# Side-chain substitutions in a minibinder against OmpR

The starting design is a 71-residue helical minibinder that lays its second and third helices against the transcriptional regulatory protein OmpR from Pseudosulfitobacter. All structures and binding effects here are computed predictions, not experimental measurements.

Target sequence: MMTVPTQILLVEDDPAVRSLIVKFLTQGGADVHEADSPDQARKVLAERTDIDLAILDFWLGNDNAVGLMDDLHSDLKGIPIIIISGGNPATDLETTQAIADISGAVAFVQKPFLRAELLSAVAAALR

Starting binder: SPERLAREFEEALRRFSREGTLRALDRLIGLFMELMREHRERGAYSDELFDRLRDAFVAVIKAGYERKRAQ

Predicted structure:
């Protein structure tokens, strides 16, 4: 029986960071569905019902991930969410991590991160 | 106006403190980001007022985190 690849939604607005994360995840055997914004992520979710995991940058330009996390809890009930973040100018990393935890993220990965750190968080989230 | 934005932000702080919902959190964060932009781009608030509003935001988030952990 052939193994179906893990289907990962990745939301990251920095194209260099997004491309690096895609490389790490595809080397780990996943199919990655990219979005550069919450609106683009919602389009992906409108088209797919088979997302196994979401990886979200918390601060997305002039927006943030909380509204999308609320949608994910409603539309793809039970999907684990990993938040990645380096913070933003007005909000320290501890506060960002607290918001992620309040919002139901199963893991928080601080930027910059190693390939092993990301893949470990993914493996843990999928258990 | 800056004054109206600050009032809406303070109401959102109280609402999230009271309700603890993702909807209230999303509203609160969106207003904080708008308030930060107005301060940085236009100098809409004194530094003292902005620092108090930011500190209130941080405190409310920490309180929300502690409530979630207590459940």
């Amino acid at each position: 029986m052939m193994t179906v690849p893990t289907q990962i939604l990745l939301v990251e607005d920095d194209p260099a960071v997004r491309s690096l994360i895609v490389k790490f995840l595809t080397q780990g055997g996943a199919d990655v569905h990219e979005a550069d914004s919450p609106d683009q992520a919602r389009k992906v979710l409108a088209e797919r019902t088979d997302i196994d995991l979401a990886i979200l940058d918390f601060w997305l330009g002039n927006d943030n991930a909380v509204g999308l996390m609320d949608d994910l809890h409603s539309d793809l009930k039970g999907i684990p969410i990993i938040i990645i973040s380096g913070g933003n100018p007005a909000t320290d990393l501890e506060t960002t991590q607290a918001i992620a935890d309040i919002s139901g993220a199963v893991a928080f990965v601080q930027k910059p991160f190693l390939r092993a750190e990301l893949l470990s968080a993914v493996a843990a989230a999928l258990r | 106006s800056p004054e109206r934005l600050a009032r809406e932000f303070e109401e959102a702080l109280r609402r999230f403190s009271r309700e603890g919902t993702l909807r209230a959190l999303d509203r609160l964060i969106g207003l904080f980001m708008e308030l930060m932009r107005e301060h940085r781009e236009r100098g809409a608030y004194s530094d003292e007022l902005f620092d108090r509003l930011r500190d209130a935001f941080v405190a409310v988030i920490k309180a929300g985190y502690e409530r979630k952990r207590a459940q």

On binder helix 2, Leu22, Leu25 and Ile29 cover a surface that includes target Trp59, Val66, Asp70, Ile99 and Ile102. Further along, binder Phe32, Met33, Met36 and Arg37 meet the target loops around Asn62 and Ala90. Helix 3 sets Ile61, Tyr65 and Lys68 along the target helix carrying Thr95 through Ile102. Each mutant is made from the best design so far and compared with it.

## Lys68 to Leu

If Lys68 is changed to Leu, binding is predicted to weaken. The lysine on helix 3 lies against target Asp101 and Ile102 and hydrogen-bonds to the Asp101 backbone. Leucine retains only the Ile102 contact. Its side chain cannot donate a hydrogen bond, which probably explains part of the loss, and Lys68 stays.

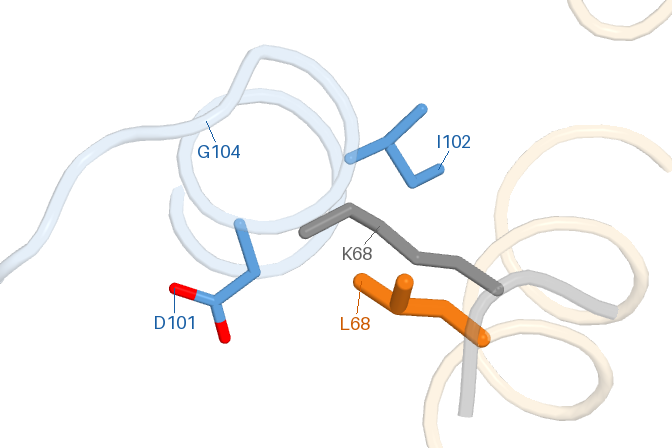
Lys68 to Leu near target Asp101, Ile102 and Gly104, with the old side chain gray, the new one orange and target residues blue. Throughout, dashed lines are the polar contacts of just the one model drawn; a bond that most other predictions lack is treated as absent in the text.

## Ile61 to Val

The complex bearing Ile61 to Val is modelled as looser than the starting one. From helix 3, isoleucine spans target Thr95, Ala98 and Ile99. Valine, one carbon smaller, reaches only Ile99, so that extra carbon appears to help cover the target helix. Ile61 is retained.

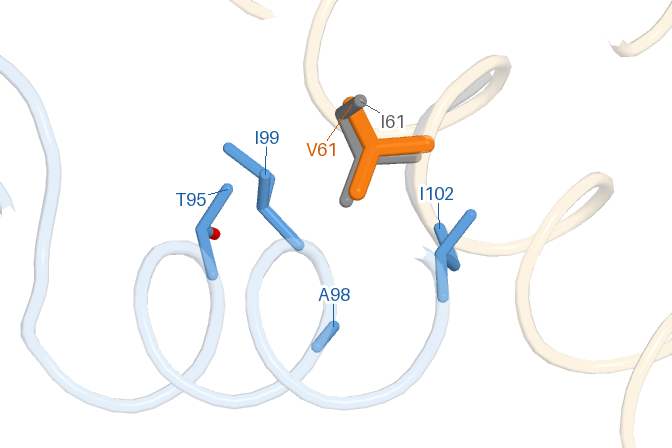
Ile61 to Val beside target Thr95, Ala98, Ile99 and Ile102.

## Phe16 to Leu

For Phe16 to Leu, the predicted call is much weaker binding. This helix 1 phenylalanine only grazes target Ile102, yet the mutant cannot be placed reliably on the target. So small a contact does not explain the result, though the ring may support the binder's own fold. Phe16 stays.

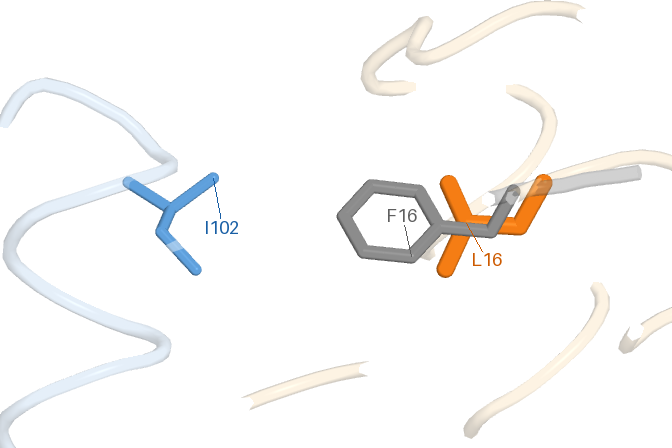
Phe16 to Leu with target Ile102.

## Leu22 to Gln

The computed change in binding for Leu22 to Gln is a decrease. Leucine, early in helix 2, rests against target Asp70 and Ser103, while glutamine keeps only Ser103. A new hydrogen bond from binder Tyr65 to target Asp101 does not make up the difference. Nonpolar packing seems to suit this spot despite its polar neighbours, and Leu22 remains.

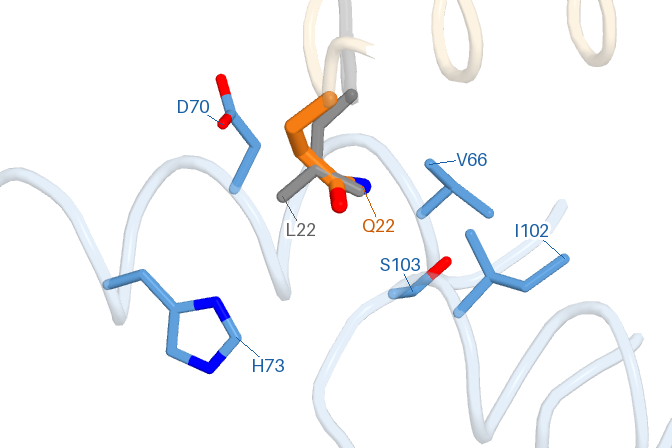
Leu22 to Gln among target Val66, Asp70, His73, Ile102 and Ser103.

## Lys68 to Gly

If Lys68 becomes Gly, the expected result is impaired binding. Glycine makes no lasting target contact, giving up the hydrogen bond to the target Asp101 backbone and the packing against Asp101 and Ile102. As with leucine, losing the lysine's long polar reach is a plausible cause. The substitution is dropped.

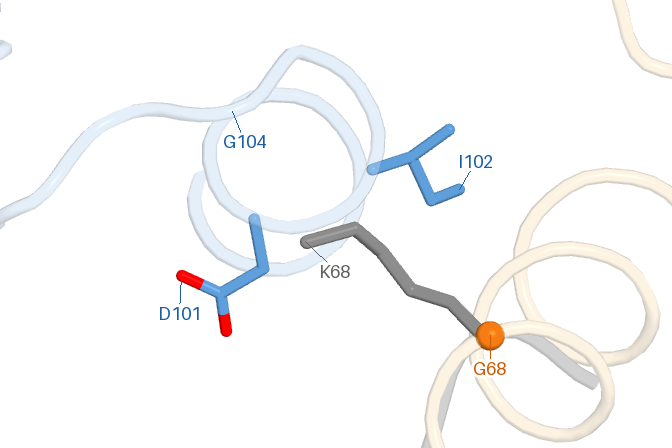
Lys68 to Gly near target Asp101, Ile102 and Gly104.

## Leu22 to Asn

With Leu22 to Asn, the complex is predicted to be far looser. No dependable bound arrangement emerges to compare with leucine's contacts at target Asp70 and Ser103. Asparagine is polar like glutamine, but shorter and less comfortable in a helix, which may explain the larger penalty. Leu22 stays.

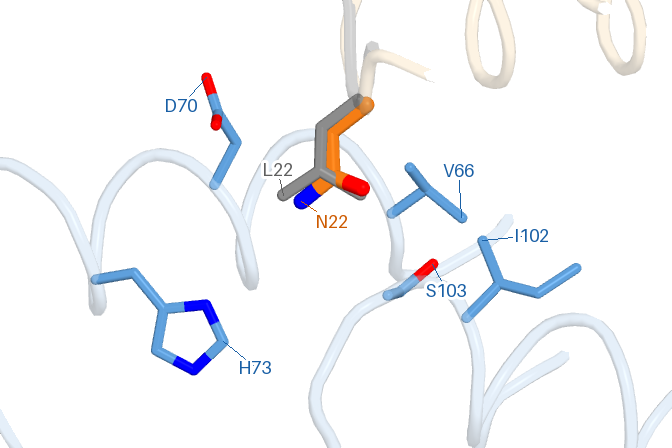
Leu22 to Asn among target Val66, Asp70, His73, Ile102 and Ser103.

## Ile29 to Phe, Arg40 to Met and Phe57 to Ile

Taking Ile29 to Phe, Arg40 to Met and Phe57 to Ile together, the prediction is sharply reduced binding. Ile29 sits centrally, against target Trp59, Asn64, Val66 and Ile99. Binder Arg40 just brushes target Pro89, and binder Phe57 skims target Thr95, Thr91 and Ile99.

The mutant has no trustworthy placement and is discarded. A ring at position 29 could crowd the interface, but no single substitution can be blamed.

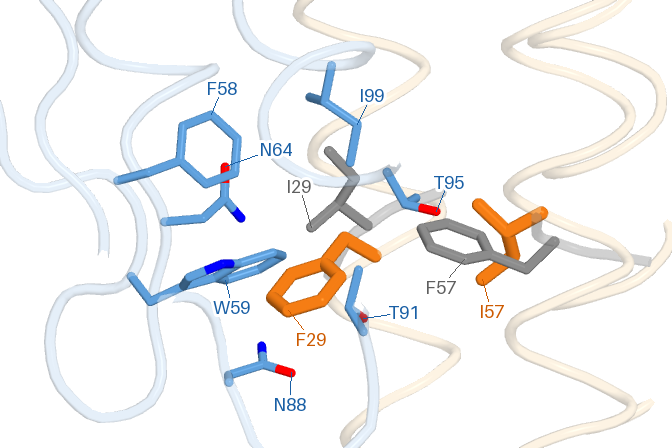
Ile29 to Phe and Phe57 to Ile, laid onto the earlier design's pose, near target Trp59, Asn64, Thr91, Thr95 and Ile99.

## Phe32 to His

The modelled effect of Phe32 to His is a large increase in binding. Phenylalanine on helix 2 simply leans on target Ala90, whereas histidine hydrogen-bonds to that residue's backbone. Loops often leave backbone groups free to pair, so a smaller ring with polar nitrogens may be a better match here. This mutant becomes the best design so far.

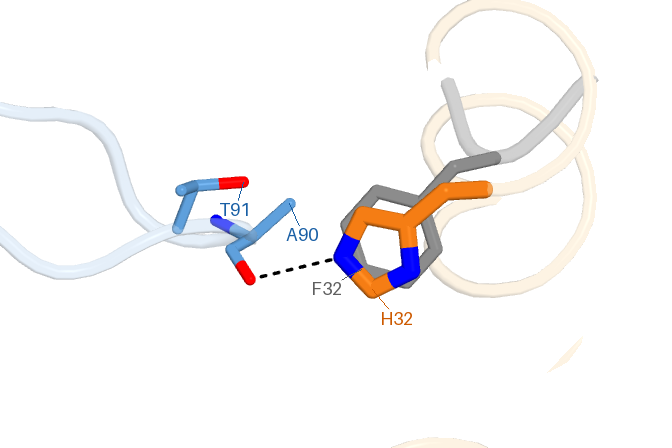
Phe32 to His beside target Ala90 and Thr91.

## Met33 to Ile

If Met33 to Ile is added to the His32 design, predicted binding falls. Methionine extends from helix 2 across target Trp59, Asn62 and Asp63, and isoleucine loses Asn62. A shorter, branched side chain probably follows this loop less well, so Met33 is kept.

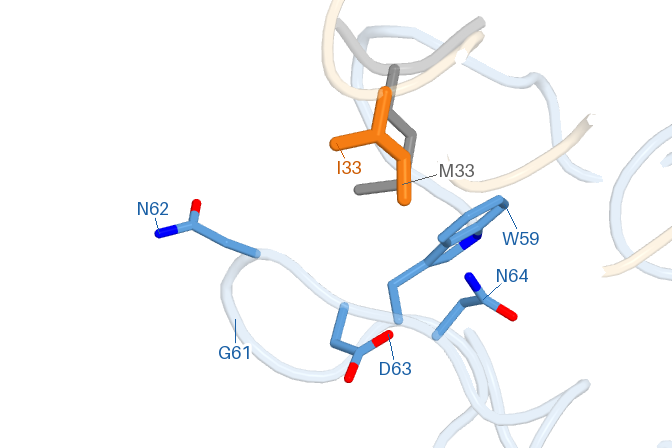
Met33 to Ile at target Trp59, Gly61, Asn62, Asp63 and Asn64.

## Phe57 to His

The complex carrying Phe57 to His is expected to be much looser than with the best design so far. Phe57, on helix 3, has only glancing contact with target Thr91, Thr95 and Ile99, and the mutant gives no reliable bound structure. Those contacts explain little, although a polar ring might upset packing within the binder. Phe57 stays.

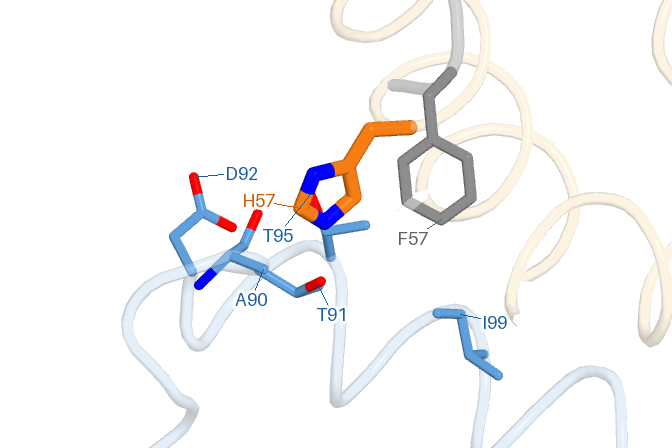
Phe57 to His, laid onto the earlier design's pose, near target Thr91, Thr95 and Ile99.

## Ile61 to Met

On Ile61 to Met, the computed call is a large loss of binding. Methionine keeps target Thr95 and Ile99 but misses Ala98, and binder Lys68 loses its hydrogen bond to the target Asp101 backbone. Valine also misses Ala98, which suggests that isoleucine's shape matters beyond its hydrophobicity. Ile61 remains.

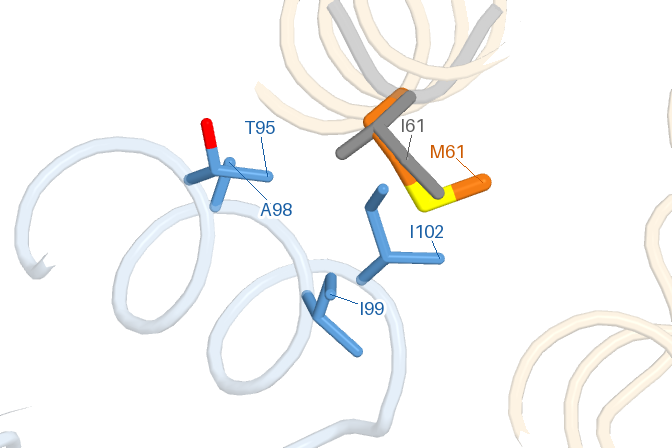
Ile61 to Met beside target Thr95, Ala98, Ile99 and Ile102.

## Tyr65 to Ala

The predicted change in binding for Tyr65 to Ala is essentially none. Tyrosine on helix 3 covers target Ala98, Asp101 and Ile102, and alanine still meets Ala98 and Ile102. Binder Lys68 also loses its hydrogen bond and packing with target Asp101.

The ring looks dispensable, and that hydrogen bond alone may not account for the value of Lys68. With no gain, Tyr65 stays.

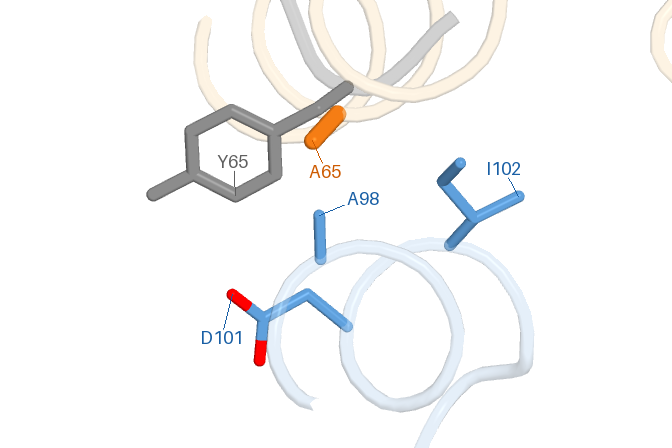
Tyr65 to Ala against target Ala98, Asp101 and Ile102.

## Ile29 to Val

If Ile29 is replaced by Val, binding is predicted to improve. In the His32 background, both side chains contact target Trp59, Asn64 and Ile99. The gains lie elsewhere on helix 2: Leu25 now reaches target Ile99, Asp26 meets target Val66, and Met33 adds target Asn64. The smaller residue may let the whole helix settle closer. Val29 is carried forward with His32.

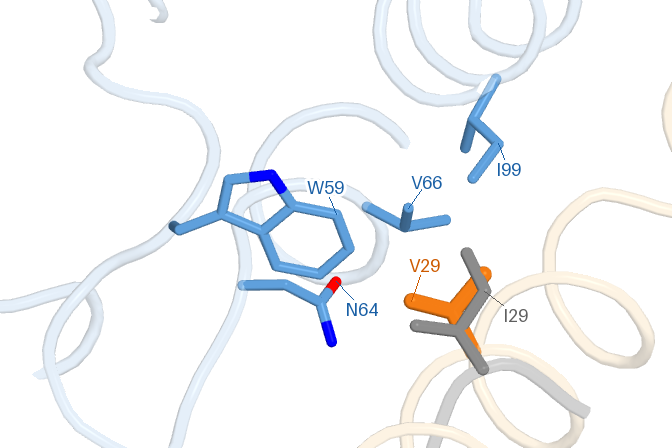
Ile29 to Val among target Trp59, Asn64, Val66 and Ile99.

## Met36 to Arg

With Met36 to Arg, the modelled complex is looser than with the best design so far. Both side chains reach from helix 2 to target Ala90, so the contacts do not explain the difference. A bulky charged group may be poorly accommodated beside that small nonpolar residue. Arginine is not adopted.

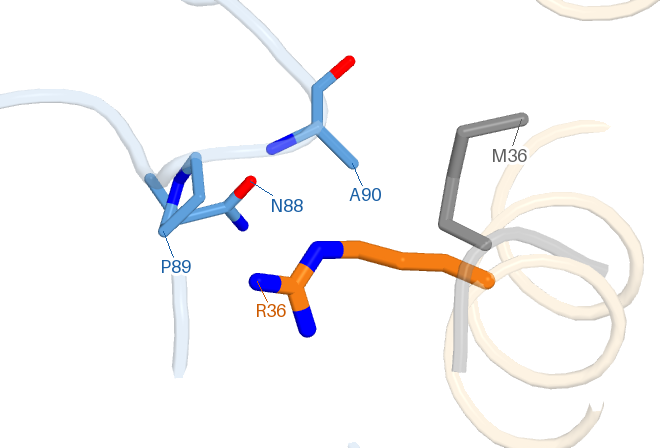
Met36 to Arg near target Asn88, Pro89 and Ala90.

## His32 to Tyr, Arg37 to Ser and Val58 to Leu

For His32 to Tyr, Arg37 to Ser and Val58 to Leu combined, the prediction is reduced binding. In the best design so far, His32 now hydrogen-bonds to target Thr91, while tyrosine only grazes target Ala90 and Thr91. Ser37 gives up a faint contact with target Asn62, and Leu58 sits more fully on target Thr95 than valine does.

Binder Met33, Phe57 and Ile61 also lose packing with target Asn64, Ile99 and Thr95, respectively. The missing hydrogen bond may contribute, but the substitutions cannot be separated, and none is kept.

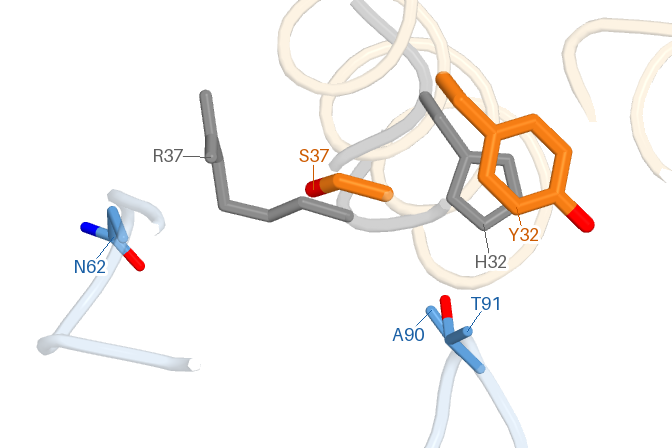
His32 to Tyr and Arg37 to Ser with target Asn62, Ala90 and Thr91.

## Leu13 to Met, Met36 to Ala and Arg54 to Asn

The computed effect of Leu13 to Met, Met36 to Ala and Arg54 to Asn is an increase in binding. Position 13, on helix 1, has no persistent target contact before or after. Ala36 only brushes target Ala90, where methionine rests against it, and Asn54 on helix 3 gains a light touch on Ala90 that arginine lacks.

These contacts offer no clear explanation. Smaller side chains might give the target loop room, but the credit belongs to the set, and all three are carried forward.

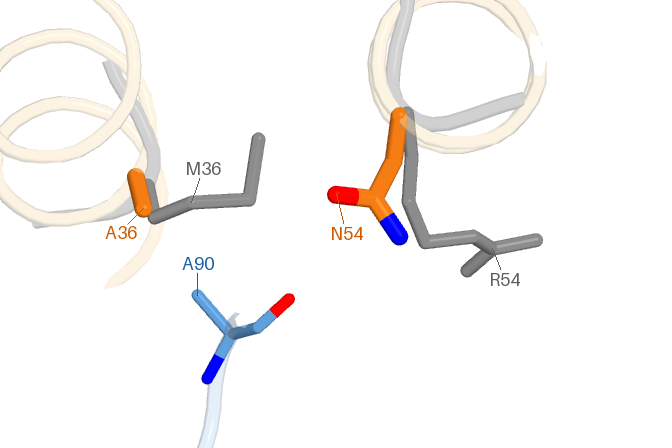
Met36 to Ala and Arg54 to Asn beside target Ala90.

## Met33 to Tyr

If Met33 is changed to Tyr, binding is expected to suffer. Methionine by now spans target Trp59, Asn62, Asp63 and Asn64. Tyrosine packs against and hydrogen-bonds to Asn62 but leaves the other three, while binder Ala36 gains packing on target Ala90. As with isoleucine, narrower coverage of the loop is the likely cost. Met33 stays.

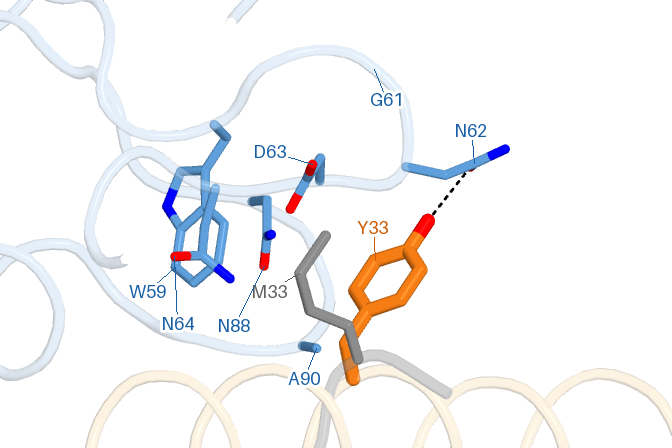
Met33 to Tyr near target Trp59, Asn62, Asp63, Asn64 and Ala90.

## Asp26 to Leu

The complex bearing Asp26 to Leu is predicted to be looser than with the best design so far. Aspartate on helix 2 touches target Val66, and leucine touches both Val66 and Gly67, so the contacts do not account for the decline. The position may be partly exposed to water, which would favor a charged side chain. Asp26 is retained.

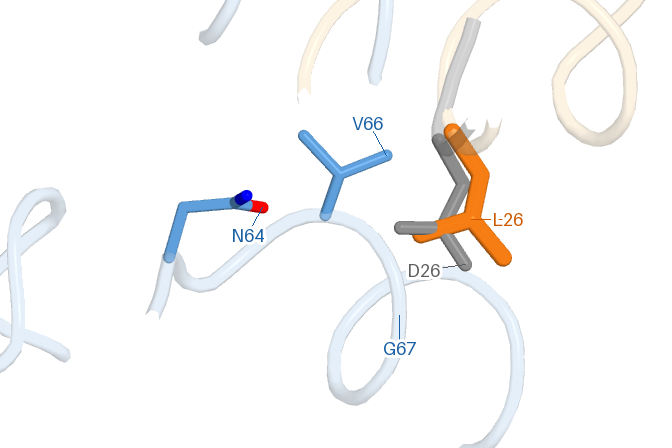
Asp26 to Leu beside target Asn64, Val66 and Gly67.

## The best design overall

The best design combines Leu13 to Met, Ile29 to Val, Phe32 to His, Met36 to Ala and Arg54 to Asn. It is predicted to bind far better than the start, and its interface is modelled with confidence.

Final binder: SPERLAREFEEAMRRFSREGTLRALDRLVGLHMELAREHRERGAYSDELFDRLNDAFVAVIKAGYERKRAQ

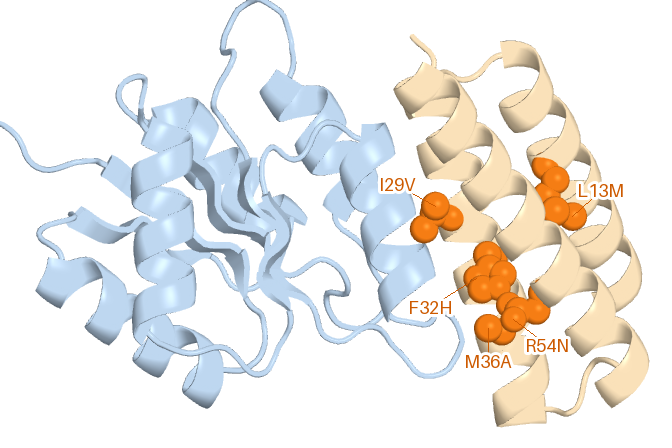
The final complex, with the target pale blue, the binder pale orange and side chains that differ from the start as orange spheres.

## What this target wants from a binder

The predictions favor a closely fitted nonpolar face. On helix 2, that means Leu22 against target Asp70 and Ser103, with Leu25 and a compact Val29 covering target Trp59, Val66, Ile99 and Ile102. On helix 3, Ile61 fits the target helix better than valine or methionine, and Lys68 is preferred near target Asp101. Binder position 65 tolerates alanine.

At the target loops, the predictions favor a flexible Met33 along target Trp59 and Asn62 through Asn64, and a small polar ring, His32, beside target Ala90 and Thr91. The histidine's hydrogen bond changes partner between models and gives way to packing on Ala90 in the final one, so the residue is better supported than any particular bond. Binder Met13, Ala36 and Asn54 are supported only as a group.

The predictions argue against amides at binder position 22, isoleucine or tyrosine at 33, arginine at 36 and leucine at 26. They also favor keeping Phe16 and Phe57, where the single substitutions tried are very costly despite modest target contact.